# Interface changes in a minibinder against the molecular chaperone Tir

The target is the molecular chaperone Tir from Sutterella sp., or possibly one domain of it. The site spans a largely helical surface and the neighbouring strands and loops.

Target sequence: MQAEELVKRFCEREGIPFEVNASGSFSLDCDGLTVNIRSHDEGRRLSFAGEVSHGAPGEDCEPLYRAMFEAQHLYAGTFGAVFSINPDTGVLTLFRMIECEGLELEGFFDQLGNFVTVLELWTRVVARYDPQKAPQAGEPEQPFPPFAGAIRV

The binder has 70 residues, arranged as an N-terminal loop followed by two helices.

Starting binder: MKRILLFVDSKAAEEIVKKIRETFKKIAERFESGDDDDDDDESKEIMKDIIDEMIEYAEWLLKNLEKKSQ

A model of the two together, with the target as the first chain:
């Protein structure tokens, strides 16, 4: 199924409007986490992108970057996604490119779920490592694991 | 309320969380075997504490997912 059709069917099933922003991305808000979805190669591929930090990380980030590099090694800890640094803003990002051939709506849901899970957990890691770079909206200052409401199934 | 795992069944969610837990455990092993270098002591200890907390969180998630799948 082509990328735009997958996203349109996702929107229909979830009861949300299909709206592409000015930059050509469909933006999904997962409980305060923004995932940008974009079509590539005439709909043959799609990408997920999300910000792991609010701004550029501060000093002494080598242990954080090492952990991120280890997590993405051979895609094993990121479900095929990669971390990168936006060279224009310094913002840490998570990115995944997906082939749409043979991908159906249920597979799209699974891949999105994988991506959002990695994004949320690493956003929490970054927020704990450098609290000034945490997402600004309504962020709880609670330690793990007593905050049971952060992820639900 | 988070809906991160609502797109997958409970068994698939368990597999995702188990993989993430193993990833964090491997990362934690690196910080336990490292030297106490003055330049990195504070930052490494902070990162180790965070990773340990993420492992505990993943274990908590698995416990709650197992209850739902049974």
């Amino acid at each position: 199924m082509q990328a735009e059709e997958l996203v349109k069917r996702f929107c229909e099933r979830e009861g949300i409007p299909f709206e592409v922003n000015a930059s050509g991305s469909f933006s999904l808000d997962c409980d305060g986490l923004t995932v940008n979805i974009r079509s590539h190669d005439e709909g043959r591929r799609l990408s997920f992108a999300g910000e792991v930090s609010h701004g550029a990380p501060g000093e002494d980030c080598e242990p954080l970057y090492r952990a991120m590099f280890e997590a993405q090694h051979l895609y094993a800890g990121t479900f095929g996604a990669v971390f990168s640094i936006n060279p224009d803003t310094g913002v840490l990002t998570l990115f995944r490119m997906i082939e749409c051939e043979g991908l159906e709506l249920e597979g799209f849901f699974d891949q999105l779920g994988n991506f959002v899970t990695v994004l949320e957990l690493w956003t929490r890691v970054v927020a704990r490592y450098d609290p000034q770079k945490a997402p600004q909206a309504g962020e709880p200052e609670q330690p793990f694991p007593p905050f049971a409401g952060a992820i639900r199934v | 309320m988070k809906r991160i795992l609502l797109f997958v069944d409970s068994k698939a969610a368990e597999e995702i969380v188990k993989k993430i837990r193993e990833t964090f455990k491997k990362i934690a092993e690196r910080f336990e075997s490292g030297d106490d270098d003055d330049d990195d002591d504070e930052s490494k200890e902070i990162m180790k504490d965070i990773i340990d907390e993420m492992i505990e969180y993943a274990e908590w998630l698995l416990k709650n997912l197992e209850k739902k799948s049974q």

All structures and binding effects described here are computed, and none has been measured. Each variant is compared with the working design, the best one so far. Residues belong to the binder unless assigned to the target.

## Helix 2 and the flanking contacts

The first change, I46->A, shortens a helix 2 residue that rests against target Y129. It is predicted to be strongly deleterious. Alanine keeps no stable contact, the binder shifts, and distant L65 and K68 leave target V153. The isoleucine probably helps position the whole helix.

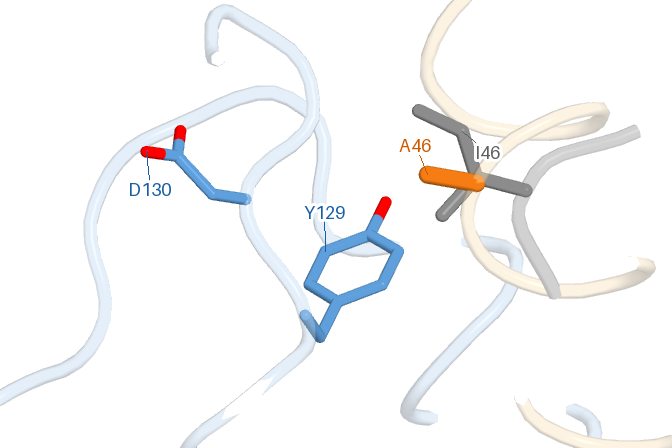
I46->A beside target Y129 and D130, with the old side chain gray, the new one orange and target residues blue. In every panel, a dashed line is a polar contact in that particular model; the text follows the consensus of the predictions, so the two can differ.

L65->K replaces a leucine near the end of helix 2 that touches target V153. Predicted binding is weaker. Lysine finds no steady partner and K68 also loses target V153, although L6 and W60 gain contacts. A charged group seems a poor match for this nonpolar patch.

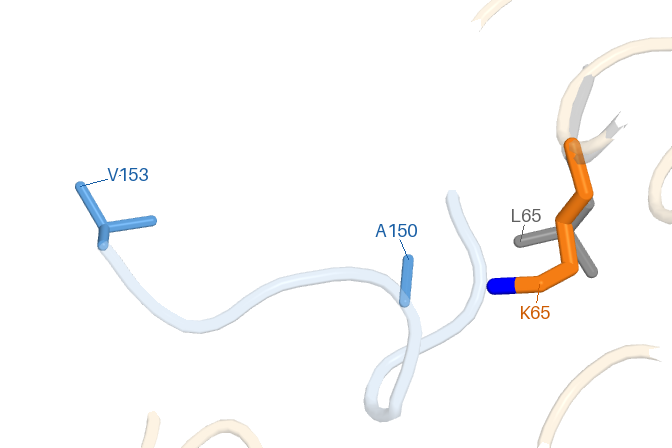
L65->K near target A150 and V153.

K2->P and L5->Q alter the N-terminal loop, together with I20->V in helix 1. K2 has no stable contact, L5 touches target I151, and I20 lies against target F79, T117 and L121. The variant ranks far worse and cannot be placed reliably on the target. A constrained loop or reduced hydrophobic packing could be responsible.

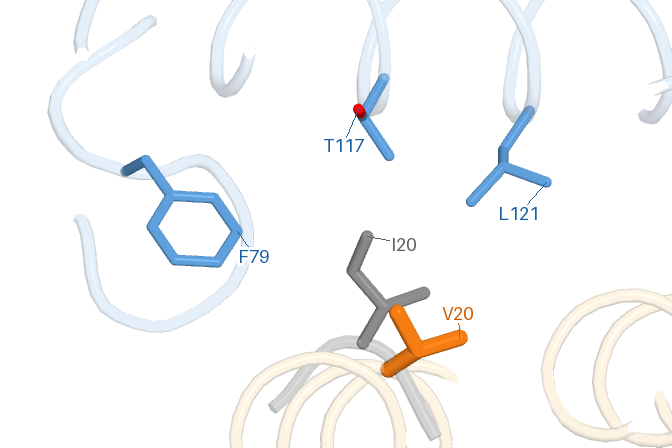
I20->V, superposed on the earlier pose, with target F79, T117 and L121.

The next variant combines V8->H, at a loop position without steady contact, with S43->G and K44->V in helix 2. S43 rests on target P63, which K44 only grazes. The combination is predicted to be beneficial and becomes the working design. H8 hydrogen-bonds to target D110, and V44 takes over the packing against target P63 as G43 retains only marginal contact. Both the polar bond and the nonpolar cover for the proline ring may contribute.

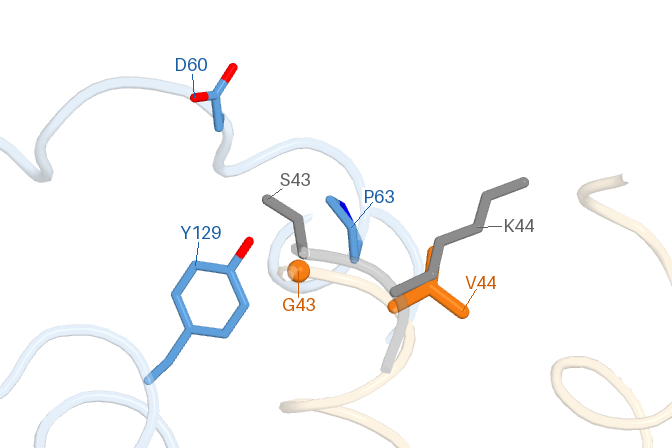
S43->G and K44->V near target D60, P63 and Y129.

## The helical core around target P63 and Y129

R3->Y and M47->Y introduce two tyrosines. R3 forms a salt bridge with target D31 but lies near the like-charged target R152, while M47 sits among target P63, L64, V125 and Y129. Predicted binding is much weaker, and no reliable arrangement emerges. A rigid ring may not fit where methionine does, though losing the salt bridge could also matter.

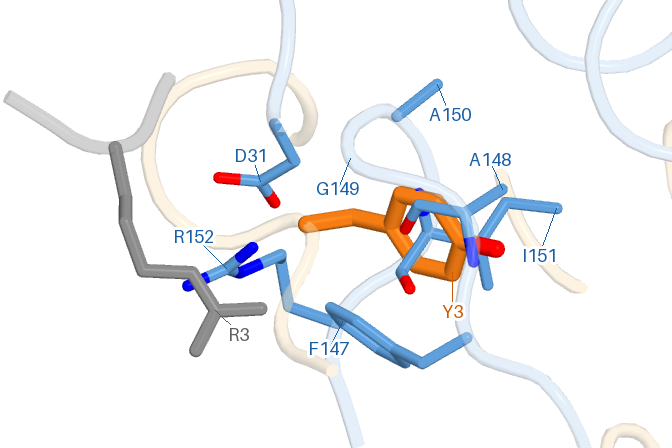
R3->Y, overlaid on the earlier pose, with target D31 and F147 through R152.

R30->L removes a helix 1 contact of arginine with target E70, and M47->E changes the same core methionine. The pair is predicted to be strongly deleterious, leaving the binder's placement uncertain. Burying a carboxylate among hydrophobic residues is a likely cost, as is removing a positive charge beside a glutamate.

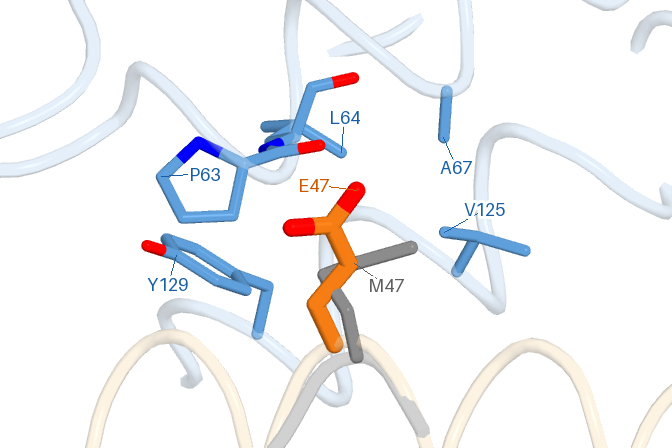
M47->E, overlaid on the earlier pose, among target P63, L64, A67, V125 and Y129.

I50->G and E53->K affect the middle of helix 2, where I50 meets target V125, R128 and Y129, and E53 forms a salt bridge with target R128. This variant ranks far worse, with no well-defined complex. Glycine removes packing and tends to destabilize helices, while lysine puts a positive charge beside arginine, so either could explain the result.

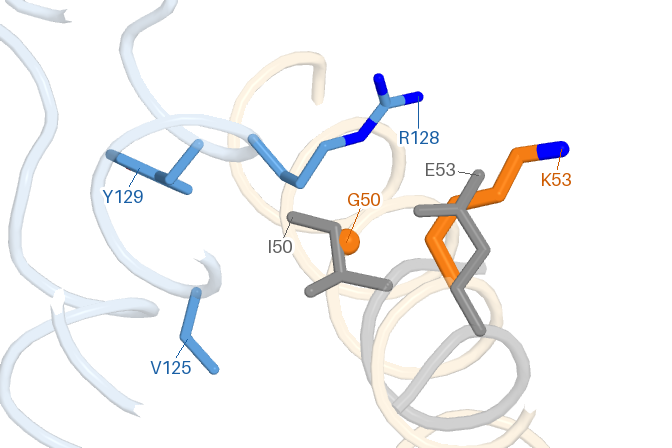
I50->G and E53->K facing target V125, R128 and Y129.

I50->T changes the same isoleucine, now with T23->S, which trims a helix 1 residue touching target A71 and G77. Predicted binding is stronger, and both changes are carried forward. T50 retains the isoleucine's partners, while S23 makes only light contact. Nearby, I16 gains target N114 and T117, and I20 gains target G77. Serine may let helix 1 settle differently, or threonine may suit the partly polar surroundings of position 50.

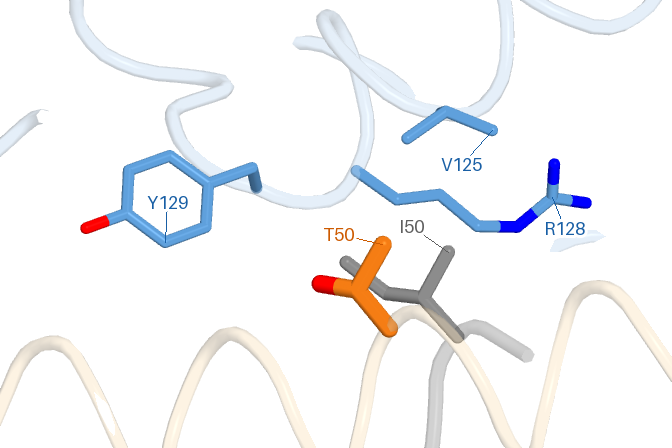
I50->T facing target V125, R128 and Y129.

## The N-terminal loop and adjoining surfaces

H8->V, S23->Q and E56->W replace residues that now only brush the target: H8 at target D110, S23 at target A71, A76 and G77, and E56 at target F144. The set is predicted to be neutral and is not kept. V8 meets target G113 and A150, and Q23 sits more firmly against the serine's neighbours, but W56 has no stable partner and L61 loses target I151. Gains and losses may cancel.

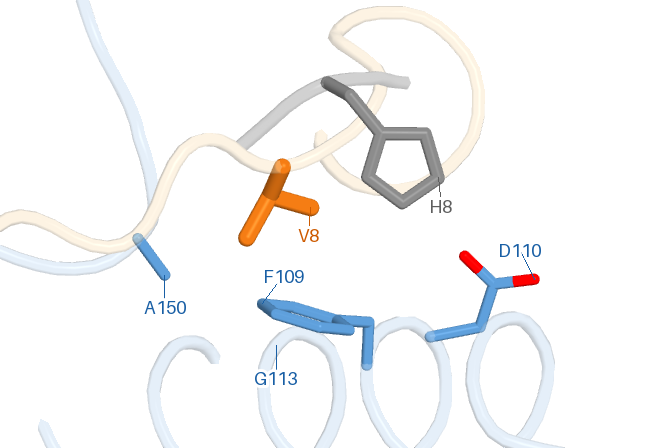
H8->V near target F109, D110, G113 and A150.

K2->A shortens a lysine in marginal contact with target D29. The variant ranks better and becomes the working design. A2 touches target I16 and forms a backbone-to-backbone hydrogen bond with target D29, while L6 regains target G113. A small side chain probably helps the loop lie along the target strand.

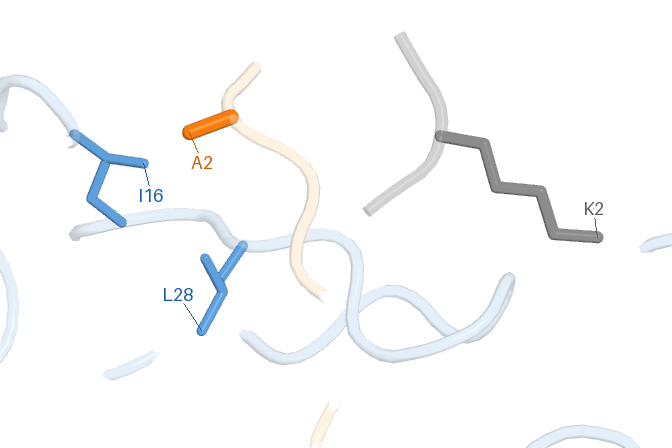
K2->A near target I16 and L28, with the old binder superposed on the new pose.

L5->F, H8->F and K68->L come next. L5 skims target D31 and R152, and K68 rests on target V153. In the current working design, H8 lies against target G113 and N114 and hydrogen-bonds to target N114 and T117. Predicted binding is weaker. F8 finds nonpolar partners, including target V116, F147 and I151, but cannot form those bonds. F5 and L68 make little contact, and L6 loses its backbone hydrogen bond to target D31. The lost polar interactions may outweigh the new packing.

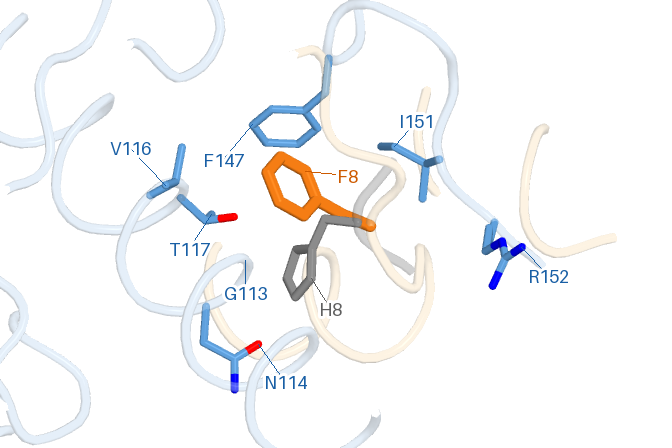
H8->F with target G113, N114, V116, T117, F147 and I151.

A12->P changes a residue early in helix 1 that just reaches target N114. It is predicted to be strongly deleterious. Proline makes no steady contact, and H8 loses target G113 and its hydrogen bonds to target N114. Proline's restricted backbone probably displaces the preceding loop, which would explain a large effect at a position with so little contact.

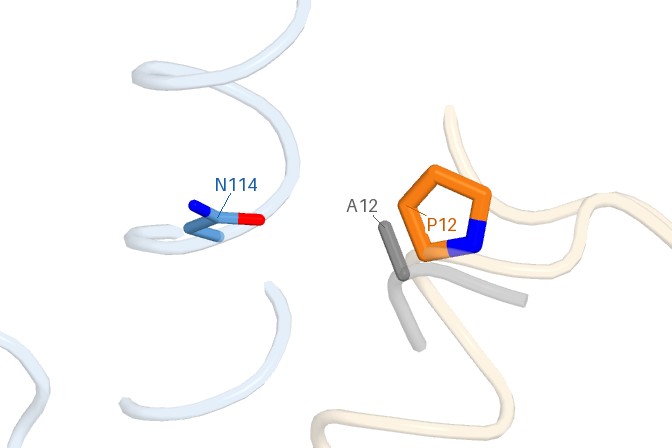
A12->P beside target N114.

I4->L is combined with F7->Y and L65->W. I4 nestles among target F10, I16, L28 and C30, F7 grazes target F109, and L65 now touches target I151. The variant ranks worse. L4 keeps the backbone bonds to target D29 and D31, but its packing is reduced to target F10 and E14. Y7 reaches target R152, and W65 has no lasting contact. Leucine may fit the pocket less well, although its effect is not isolated.

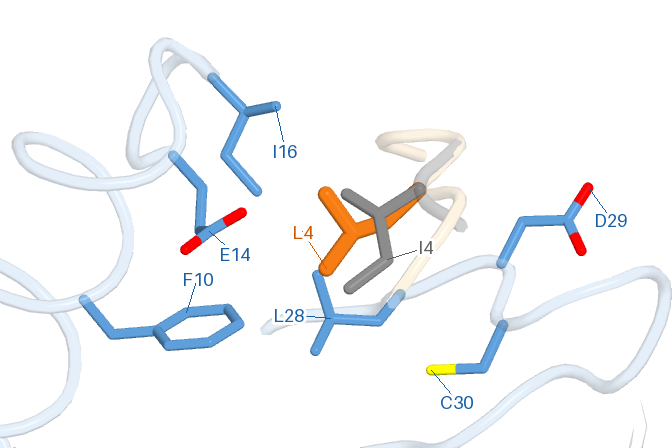
I4->L among target F10, E14, I16, L28, D29 and C30.

H8->Q, V44->Y and Y57->M alter the hydrogen-bonding histidine, the valine on target P63, and a tyrosine that touches target L121 and hydrogen-bonds to target R124. Predicted binding is much weaker. Q8 bonds to target G113 and N114 but not T117, Y44 stays on target P63, and M57 touches target R124 without a hydrogen bond. L6 also loses its bond to target D31. Several polar losses may add up.

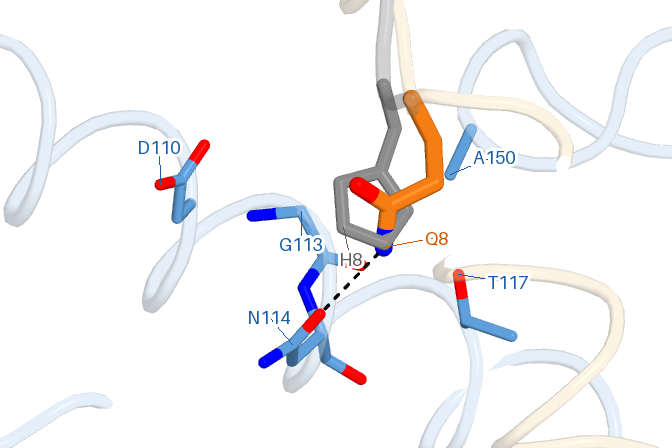
H8->Q with target D110, G113, N114, T117 and A150.

## The surface around target N114 and T117

A13->I enlarges a helix 1 residue at the fringe of target T117, while M47->L replaces the methionine now lying against target P63, L64, A67 and Y129. The pair is predicted to be neutral, and the working design is retained. I13 remains peripheral, and L47 keeps those partners except target L64. Position 47 appears to tolerate an aliphatic residue of similar size.

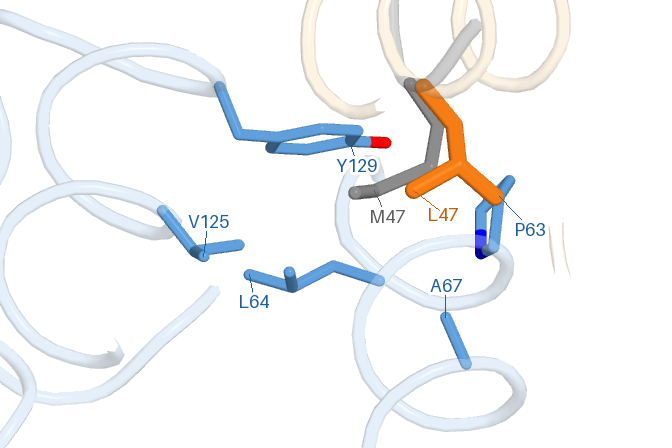
M47->L among target P63, L64, A67, V125 and Y129.

H8->F, made alone, replaces the histidine bonded to target N114 and T117. The variant ranks worse. F8 lies against target F109, L112 and G113 without those bonds, while I4 loses target I16 and L6 loses its bond to target D31. Histidine probably helps hold the loop in place. Valine was tolerated in an earlier combination, but H8 had not then formed these bonds.

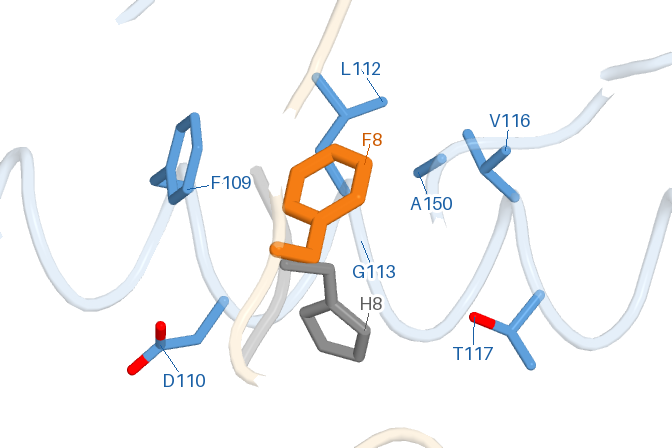
H8->F near target F109, L112, G113 and T117.

I16->A truncates a helix 1 residue that contacts target F79, N114 and T117. The change is predicted to be deleterious. Alanine retains only target F79, the binder shifts, and M1 leaves target S27, L28 and D29. I20 picks up target F79 and T117, but apparently cannot make up for the missing bulk.

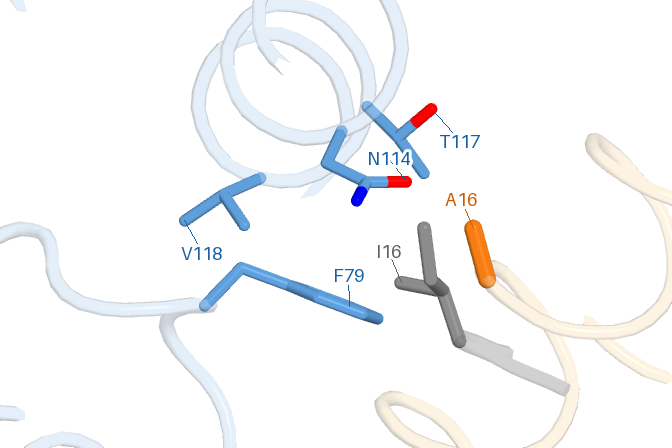
Binder I16->A with target F79, N114, T117 and V118.

## The interface as a whole

The best design carries K2->A, V8->H, T23->S, S43->G, K44->V and I50->T. It ranks far better than the starting binder, and its interface is predicted with confidence.

Final binder: MARILLFHDSKAAEEIVKKIRESFKKIAERFESGDDDDDDDEGVEIMKDTIDEMIEYAEWLLKNLEKKSQ

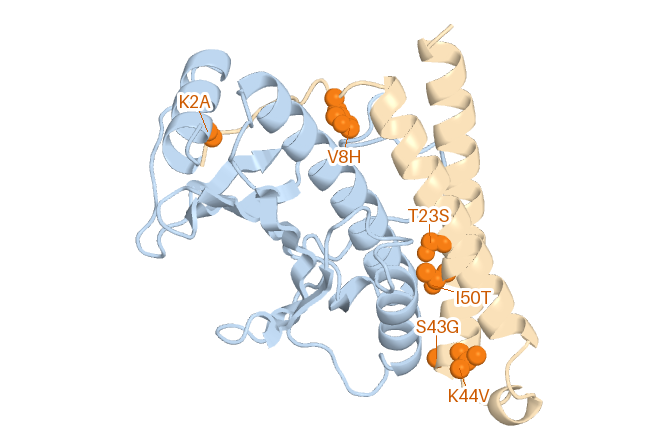
The final complex, with the target pale blue, the binder pale orange and side chains that differ from the start as orange spheres.

The predictions favor an N-terminal loop whose backbone pairs with target D29 and D31. This goes with a small residue at position 2, isoleucine at 4, and histidine at 8 bonding to target N114 and T117. On the helices, they favor substantial nonpolar side chains at 16 and 46, leucine at 65, and methionine or leucine at 47. Isoleucine or threonine at 50 covers target V125 and Y129, with polar support nearby from E53 to target R128 and Y57 to target R124. Among these positions, single changes support the preferences at 2, 8, 16, 46 and 65, and the rest are inferred from combinations.

The predictions disfavor proline at 12, phenylalanine at 8, alanine at 16 or 46, and lysine at 65. With less certainty, they also argue against tyrosine or glutamate at 47, glycine at 50, and a positive charge facing target R128.